A phenylalanine on a strand of the target, a DUF4265 domain-containing protein from Myxococcaceae, marked a hydrophobic patch where a loop and a helix of an 87-residue minibinder met its surface.

Target sequence: MADSTGMVKVGFWDEDTQSVETLWATPLGQDRYRLENSPFFAYRVSFQDVVEAQPDPGGRLEFQRVVEKSGHRTVRVILDDVESPDAKPFMDGLRQRGCGYEGFQPKLLSIDLPPEVRLEDIKRYLIEQDVQWEHADPTYADLHPDEK

Starting binder: QWYREPLRRYELIIVLDDGEEVEVDAPSEPSEISEEERAAIELLVERAERLAEEDEDKADQALFLVTVLEGALEAGSSKVLRVRPLR

Structure prediction before any mutation:
Amino acid sequence: MADSTGMVKVGFWDEDTQSVETLWATPLGQDRYRLENSPFFAYRVSFQDVVEAQPDPGGRLEFQRVVEKSGHRTVRVILDDVESPDAKPFMDGLRQRGCGYEGFQPKLLSIDLPPEVRLEDIKRYLIEQDVQWEHADPTYADLHPDEK
Amino acid sequence: QWYREPLRRYELIIVLDDGEEVEVDAPSEPSEISEEERAAIELLVERAERLAEEDEDKADQALFLVTVLEGALEAGSSKVLRVRPLR
Repeated sequence: MADSTGMVKVGFWDEDTQSVETLWATPLGQDRYRLENSPFFAYRVSFQDVVEAQPDPGGRLEFQRVVEKSGHRTVRVILDDVESPDAKPFMDGLRQRGCGYEGFQPKLLSIDLPPEVRLEDIKRYLIEQDVQWEHADPTYADLHPDEK
Repeated sequence: QWYREPLRRYELIIVLDDGEEVEVDAPSEPSEISEEERAAIELLVERAERLAEEDEDKADQALFLVTVLEGALEAGSSKVLRVRPLR
């Protein structure tokens, strides 16, 4: 599949599940790539982060490390159906609060918090909406290093 | 200032026990999950369920993944979409 915008795919390996999530990224040179998706499953990386990636033996770019955090954060929610008319007020509320999102249908939204959006405001909204949700970047463990 | 746009093709690659890879594609239009994709997703669910049982620190993340993937299996189709502010 040709990439007419100059984007490439970067794979994010998960050893625990033996799976790879691919994200689109803009090459920056010197093995660096700027992410152009909010991940559905990868943790600790967000939209616009700059990462280092290297080809694996099959030629697929494989994520190595985060080079520079963008200031965007990621949280994820589970809904009954993201395309349902019942989901519209919830998603409208996200946009009103400055967030973008990407859906892995039917149930998942990966929510992008731009740097100017406060994480606590989005957490409050999600709690008020009584949806199942998780921290993805930063993770819950990142935010609570002393709870274990 | 806001718009919906389909994502470019999203791929989740599941590595089977024999090392073979199955790509679960999520195009911008709803697409029926093939028998091969369904079997791979079911394997991924099984792995996530095992992770939840075996690793207390990752259990919540693993169960979150189970819920998402079971939703796709129940629907029999998957699709991605993207809504971002205009730049």

That residue was the target's F104, joined in the patch by F40, F41, I78 and L108. The binder's second helix lay against this surface, while its second and fourth strands paired with target backbone around V20 and G103. Every structure and binding effect here came from a computational model and its assessment of the interface, not from measurement. Each mutant was made from the baseline, the best design up to that point.

W2Q replaced a first-strand tryptophan that rested on the target's R95, G98 and C99. It was predicted to be tolerated, leaving the baseline unchanged. Glutamine found no lasting partner, but the binder's Y3 settled against target R95, perhaps compensating.

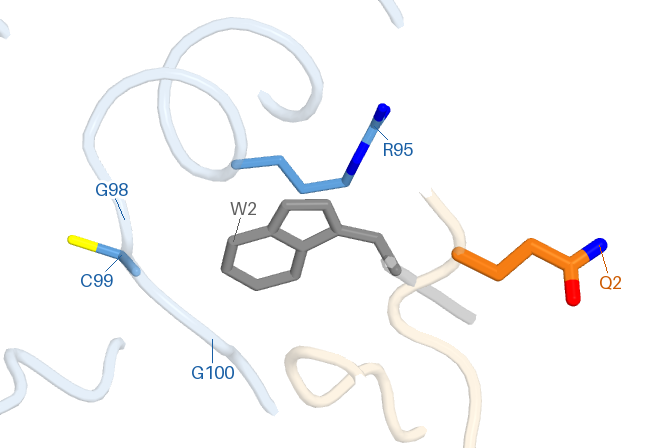
W2Q, with the old side chain in gray, the new one in orange and target R95, G98, C99 and G100 in blue. Throughout, dashed lines are the polar contacts of just the one model drawn; the text counts only contacts that most of the models share.

L51N+F64H+V68Y altered three helical positions. L51 touched target D16, F64 sat among target residues including I78, L108 and W133, and V68 met the hydrophobic patch. Predicted affinity decreased sharply. N51 gained a hydrogen bond to D16's backbone, but H64 lost target Q132 and W133, and Y68 lost I78. Added polarity and bulk probably suited the patch poorly, though no single replacement could be blamed.

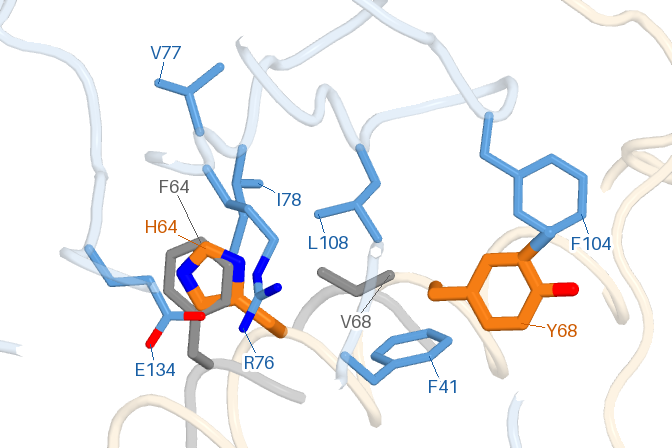
F64H+V68Y among target residues including F41, I78, F104 and L108.

Q61T shortened a second-helix residue lying against target Y43. Predicted binding hardly moved. Threonine kept the contact, suggesting that glutamine's length was unnecessary.

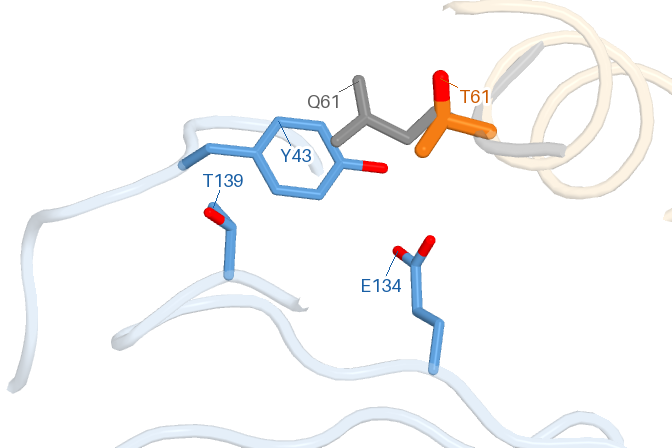
Q61T with target Y43, E134 and T139.

In K58N+L81R, the helical lysine had formed a salt bridge with target D16, and the fourth-strand leucine a backbone hydrogen bond with target G103. The modelled interface deteriorated. R81 preserved the backbone bond, whereas N58 only grazed D16, making the lost charge pair a plausible cause.

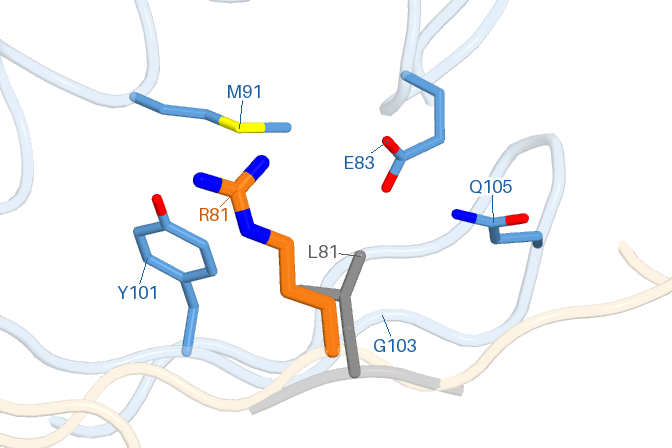
L81R with target E83, M91, Y101, G103 and Q105.

Y10F+E11R+L81W combined that same leucine with two loop positions. Y10 had touched the target's E21, F40 and F104, and E11 had paired with target K9 and the backbone of T22. The predicted effect was neutral. W81 reached target V82, M91, Y101 and L109, but F10 lost the hydrogen bond to target E21 and R11 lost the K9 salt bridge. Gains and losses may have cancelled.

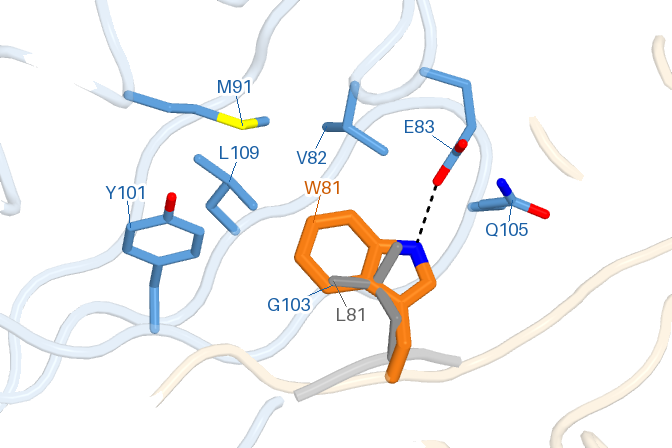
L81W among target residues including V82, M91, Y101 and L109.

Y10D+K79W exchanged the loop tyrosine and a fourth-strand lysine that lay on target Q105 and bonded to its backbone. Predicted affinity stayed about level. D10 traded aromatic packing for a salt bridge with target K9, and W79 added contact with target E83, possibly balancing the loss.

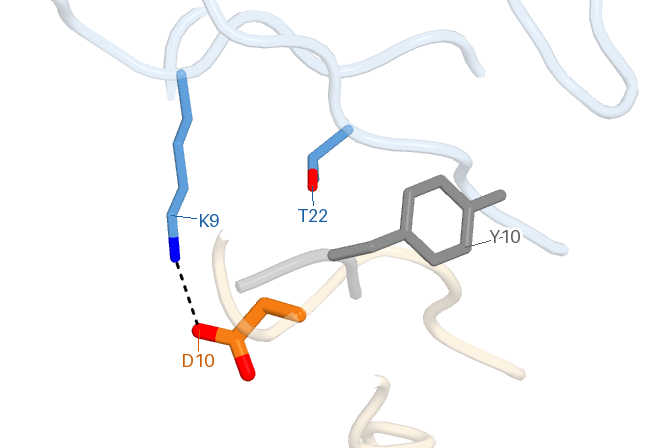
Y10D with target K9 and T22, the old binder overlaid on the new pose.

R9I+E21I+R47H replaced three charged binder residues. R9 had made a backbone hydrogen bond to target W24, E21 a salt bridge with target R60, and first-helix R47 contacts with target T17 and Q18. The combination was predicted to be severely damaging. H47 retained its partners, but I9 only brushed W24 and I21 let go of R60. Those lost polar links likely contributed.

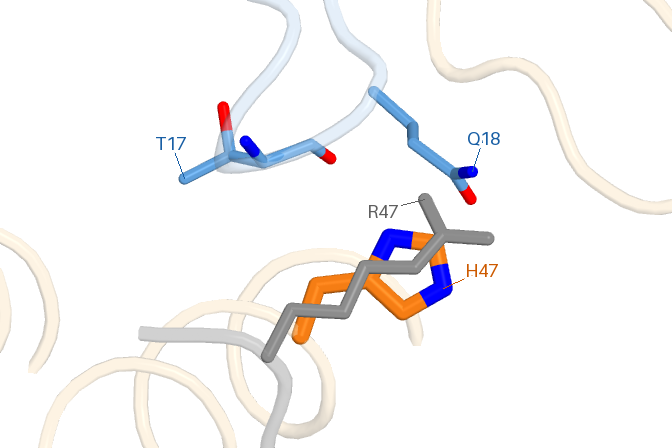
R47H with target T17 and Q18.

R47Q+F64R changed the arginine on target T17 and Q18 along with the phenylalanine beside target I78. The predicted effect was strongly negative, and the binder could not be placed reliably. No new contacts could be trusted, but a charge in a largely hydrophobic pocket is a reasonable suspect.

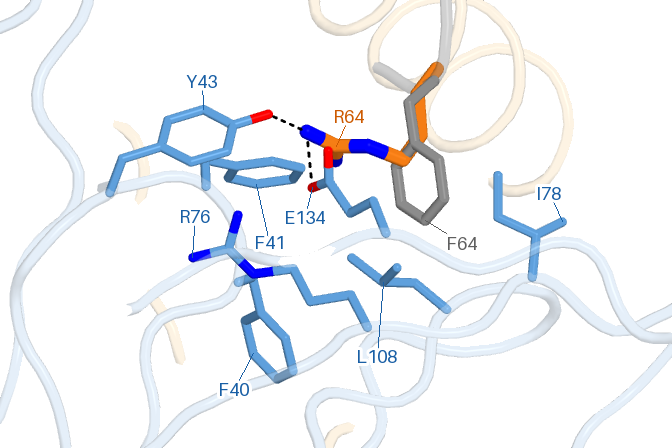
F64R with target residues including F41, R76, I78 and L108.

L7V+R84Q involved a loop leucine that skimmed target N37 and a fourth-strand arginine salt-bridged to target E102 and D112. The pair was predicted to be tolerated. Neither new residue held a steady contact, so those bridges apparently added little.

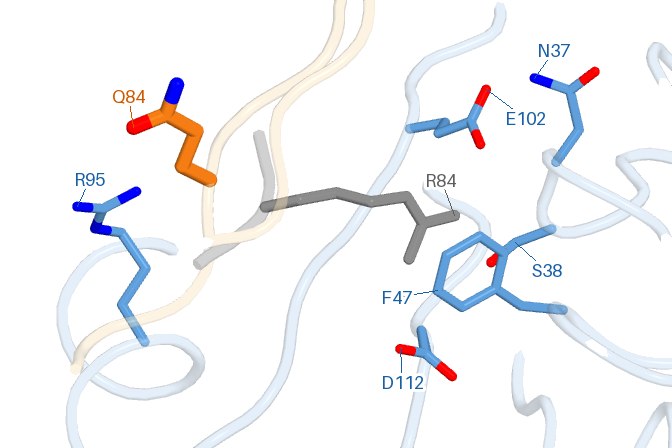
R84Q with target residues including S38, F47, E102 and D112.

L51F enlarged the first-helix leucine touching target D16. This was predicted to impair binding. Phenylalanine touched the same aspartate, so the contacts offered no clear explanation.

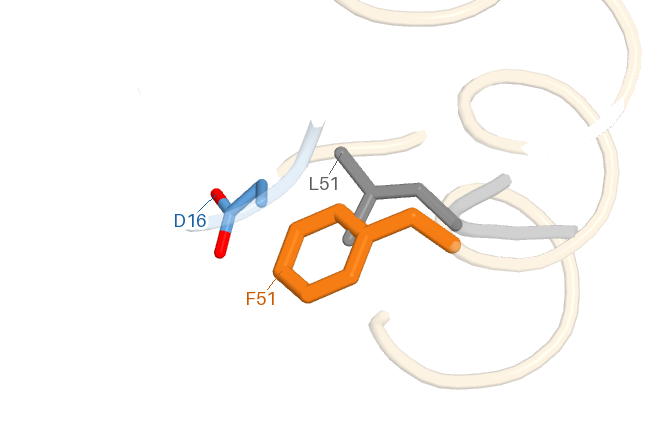
L51F beside target D16.

E21D shortened the binder's third-strand glutamate, the salt-bridge partner of target R60. Predicted affinity decreased. The bridge survived, but the binder's W2 lost target G98 and its L12 lost target F41. The shorter reach may have shifted the binder.

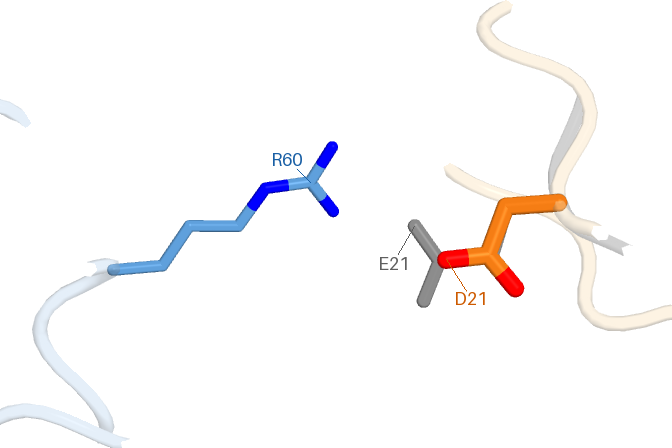
E21D beside target R60.

E11P+S78V+L81F was made, like everything before it, from the starting design. E11 had engaged target K9 and T22, S78 had lightly touched target Q105, and L81 had paired with target G103. The modelled interface improved, and this mutant became the baseline. P11 met target F40 and F104, V78 also reached F104, and F81 added packing against target V82, Y101 and L109. The binder's R9 gained a salt bridge to target E21. Broader hydrophobic coverage probably helped, although the credit could not be divided.

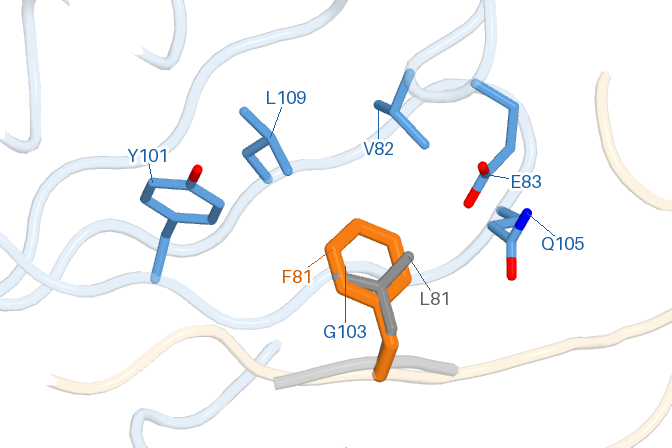
L81F among target residues including V82, Y101, Q105 and L109.

F64M removed the ring nestled among the target's R76, V77, I78, L108 and Q132 to E134. The predicted effect was negative. Methionine retained only I78 and E134, suggesting that this pocket favored a broad aromatic shape as well as hydrophobicity.

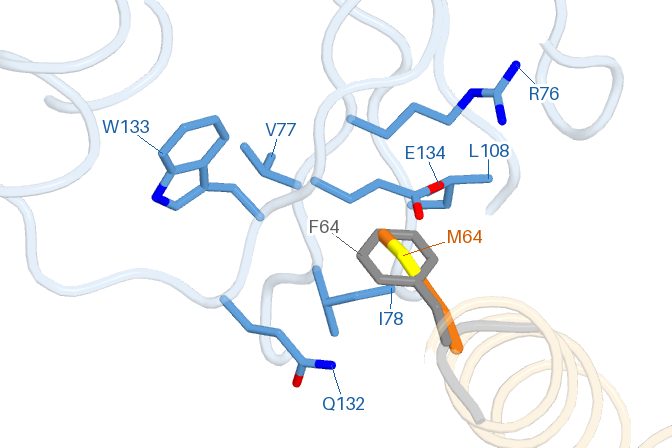
F64M among target residues including I78, L108, W133 and E134.

L51V+F81P replaced the leucine on target D16 and the recently added phenylalanine on target Y101 and its neighbors. It was predicted to be damaging. V51 still touched D16 and P81 kept the backbone bond to target G103, but packing on target V82, Y101 and L109 disappeared. That loss, or valine's poorer fit to a helix, could account for the result.

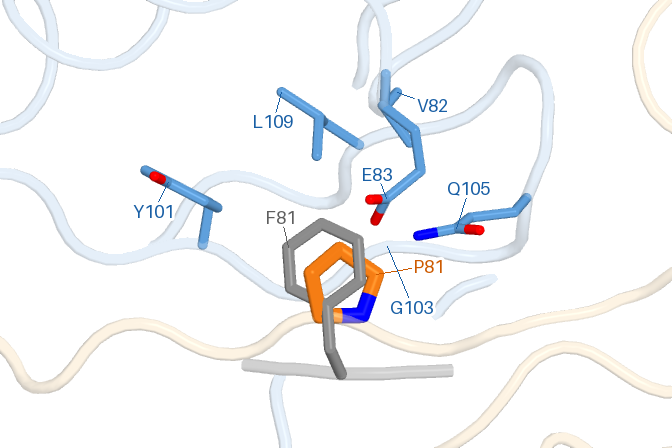
F81P with target residues including V82, Y101, G103 and L109.

K79A trimmed the lysine lying along target Q105. Predicted affinity increased, and the replacement joined the baseline. Alanine preserved both the packing and the backbone bond. No new contact explained the gain, though a long, flexible side chain may have been a needless cost.

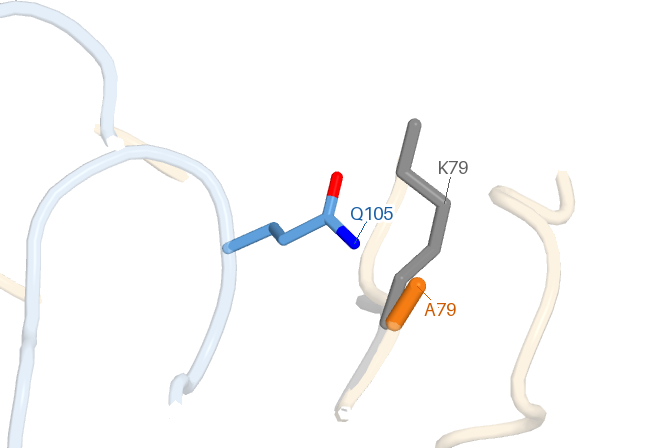
K79A beside target Q105.

In I13V+R47M, the second-strand isoleucine had touched target V20, T22 and R60, and the arginine had hydrogen-bonded to the target backbone at T17 and Q18. The modelled interface deteriorated. V13 kept only its backbone pairing with V20, and M47 packed without hydrogen bonding. Either loss could have mattered.

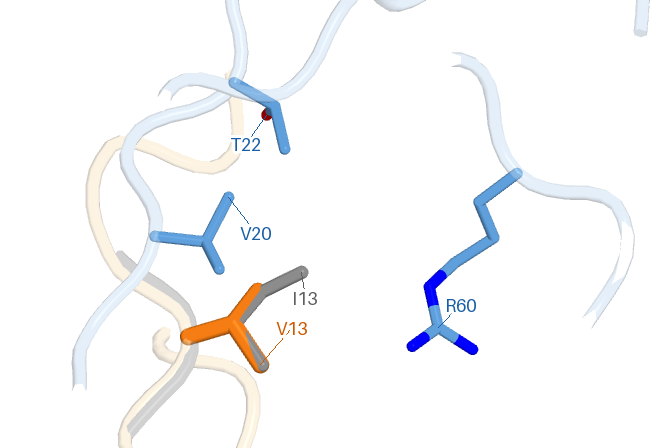
I13V with target V20, T22 and R60.

E37Q+A72I changed a first-helix glutamate with no regular target partner and a second-helix alanine just within reach of target F104, Q105 and P106. The mutant was predicted to be advantageous and became the baseline. Q37 stayed out of contact, while I72 leaned on F104 and the binder's R9 and Y10 gained hydrogen bonds. Better filling beside F104 is a likely reason, but A72I was not tested alone.

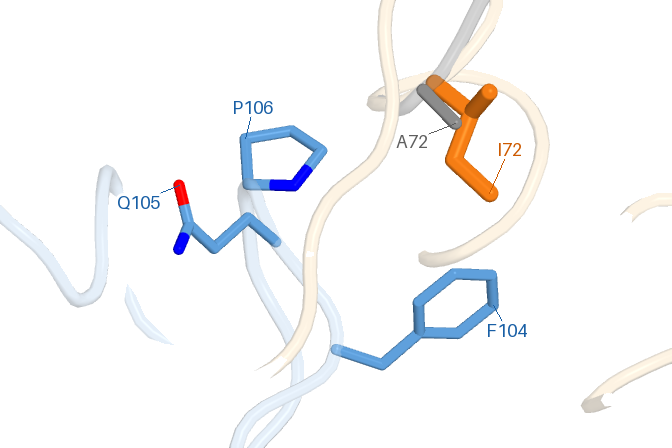
A72I with target F104, Q105 and P106.

A79L enlarged the alanine paired with target Q105. It was predicted to impair binding. Leucine made the same contacts, so its extra bulk seemingly bought nothing.

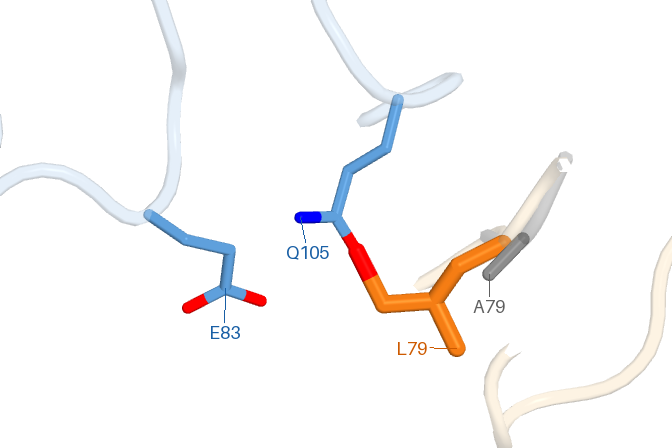
A79L with target E83 and Q105.

The best design overall carried E11P+E37Q+A72I+S78V+K79A+L81F, and its confidently modelled interface was greatly improved over the start.

Final binder: QWYREPLRRYPLIIVLDDGEEVEVDAPSEPSEISEEQRAAIELLVERAERLAEEDEDKADQALFLVTVLEGILEAGSVAVFRVRPLR

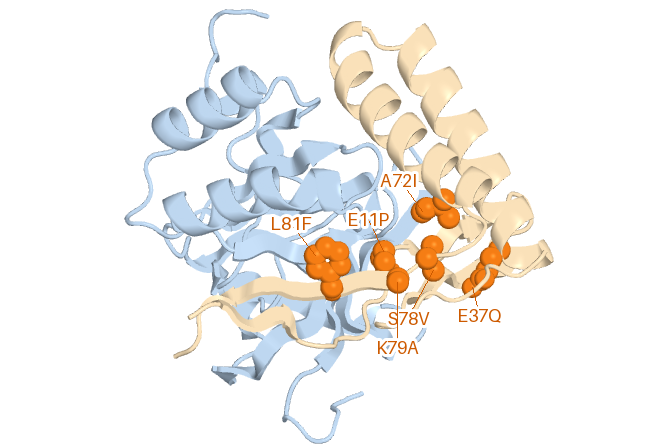
The final complex, with the target in pale blue, the binder in pale orange and side chains that differ from the start as orange spheres.

For this target, the predictions favored a binder that pairs strands with the target backbone at Q18 to T22 and Y101 to Q105, and covers the hydrophobic patch with nonpolar side chains. On the binder, that meant phenylalanine at 64, valine at 68, and P11, I72 and V78 gathered around target F104, with another ring at 81 against target Y101 and L109. Of these, only position 64 was tested in isolation. Alanine was preferred at 79, and leucine at 51.

Around that core, the predictions favored keeping the binder's full-length E21 opposite target R60 and, on evidence from combined replacements, K58 opposite target D16, R47 on target T17 and I13 on target V20. Binder positions 2, 61 and 84 were more forgiving. The choices to avoid were polar, charged or flexible side chains at 64, leucine in place of alanine at 79, phenylalanine at 51, and shortening or removing the acid at 21.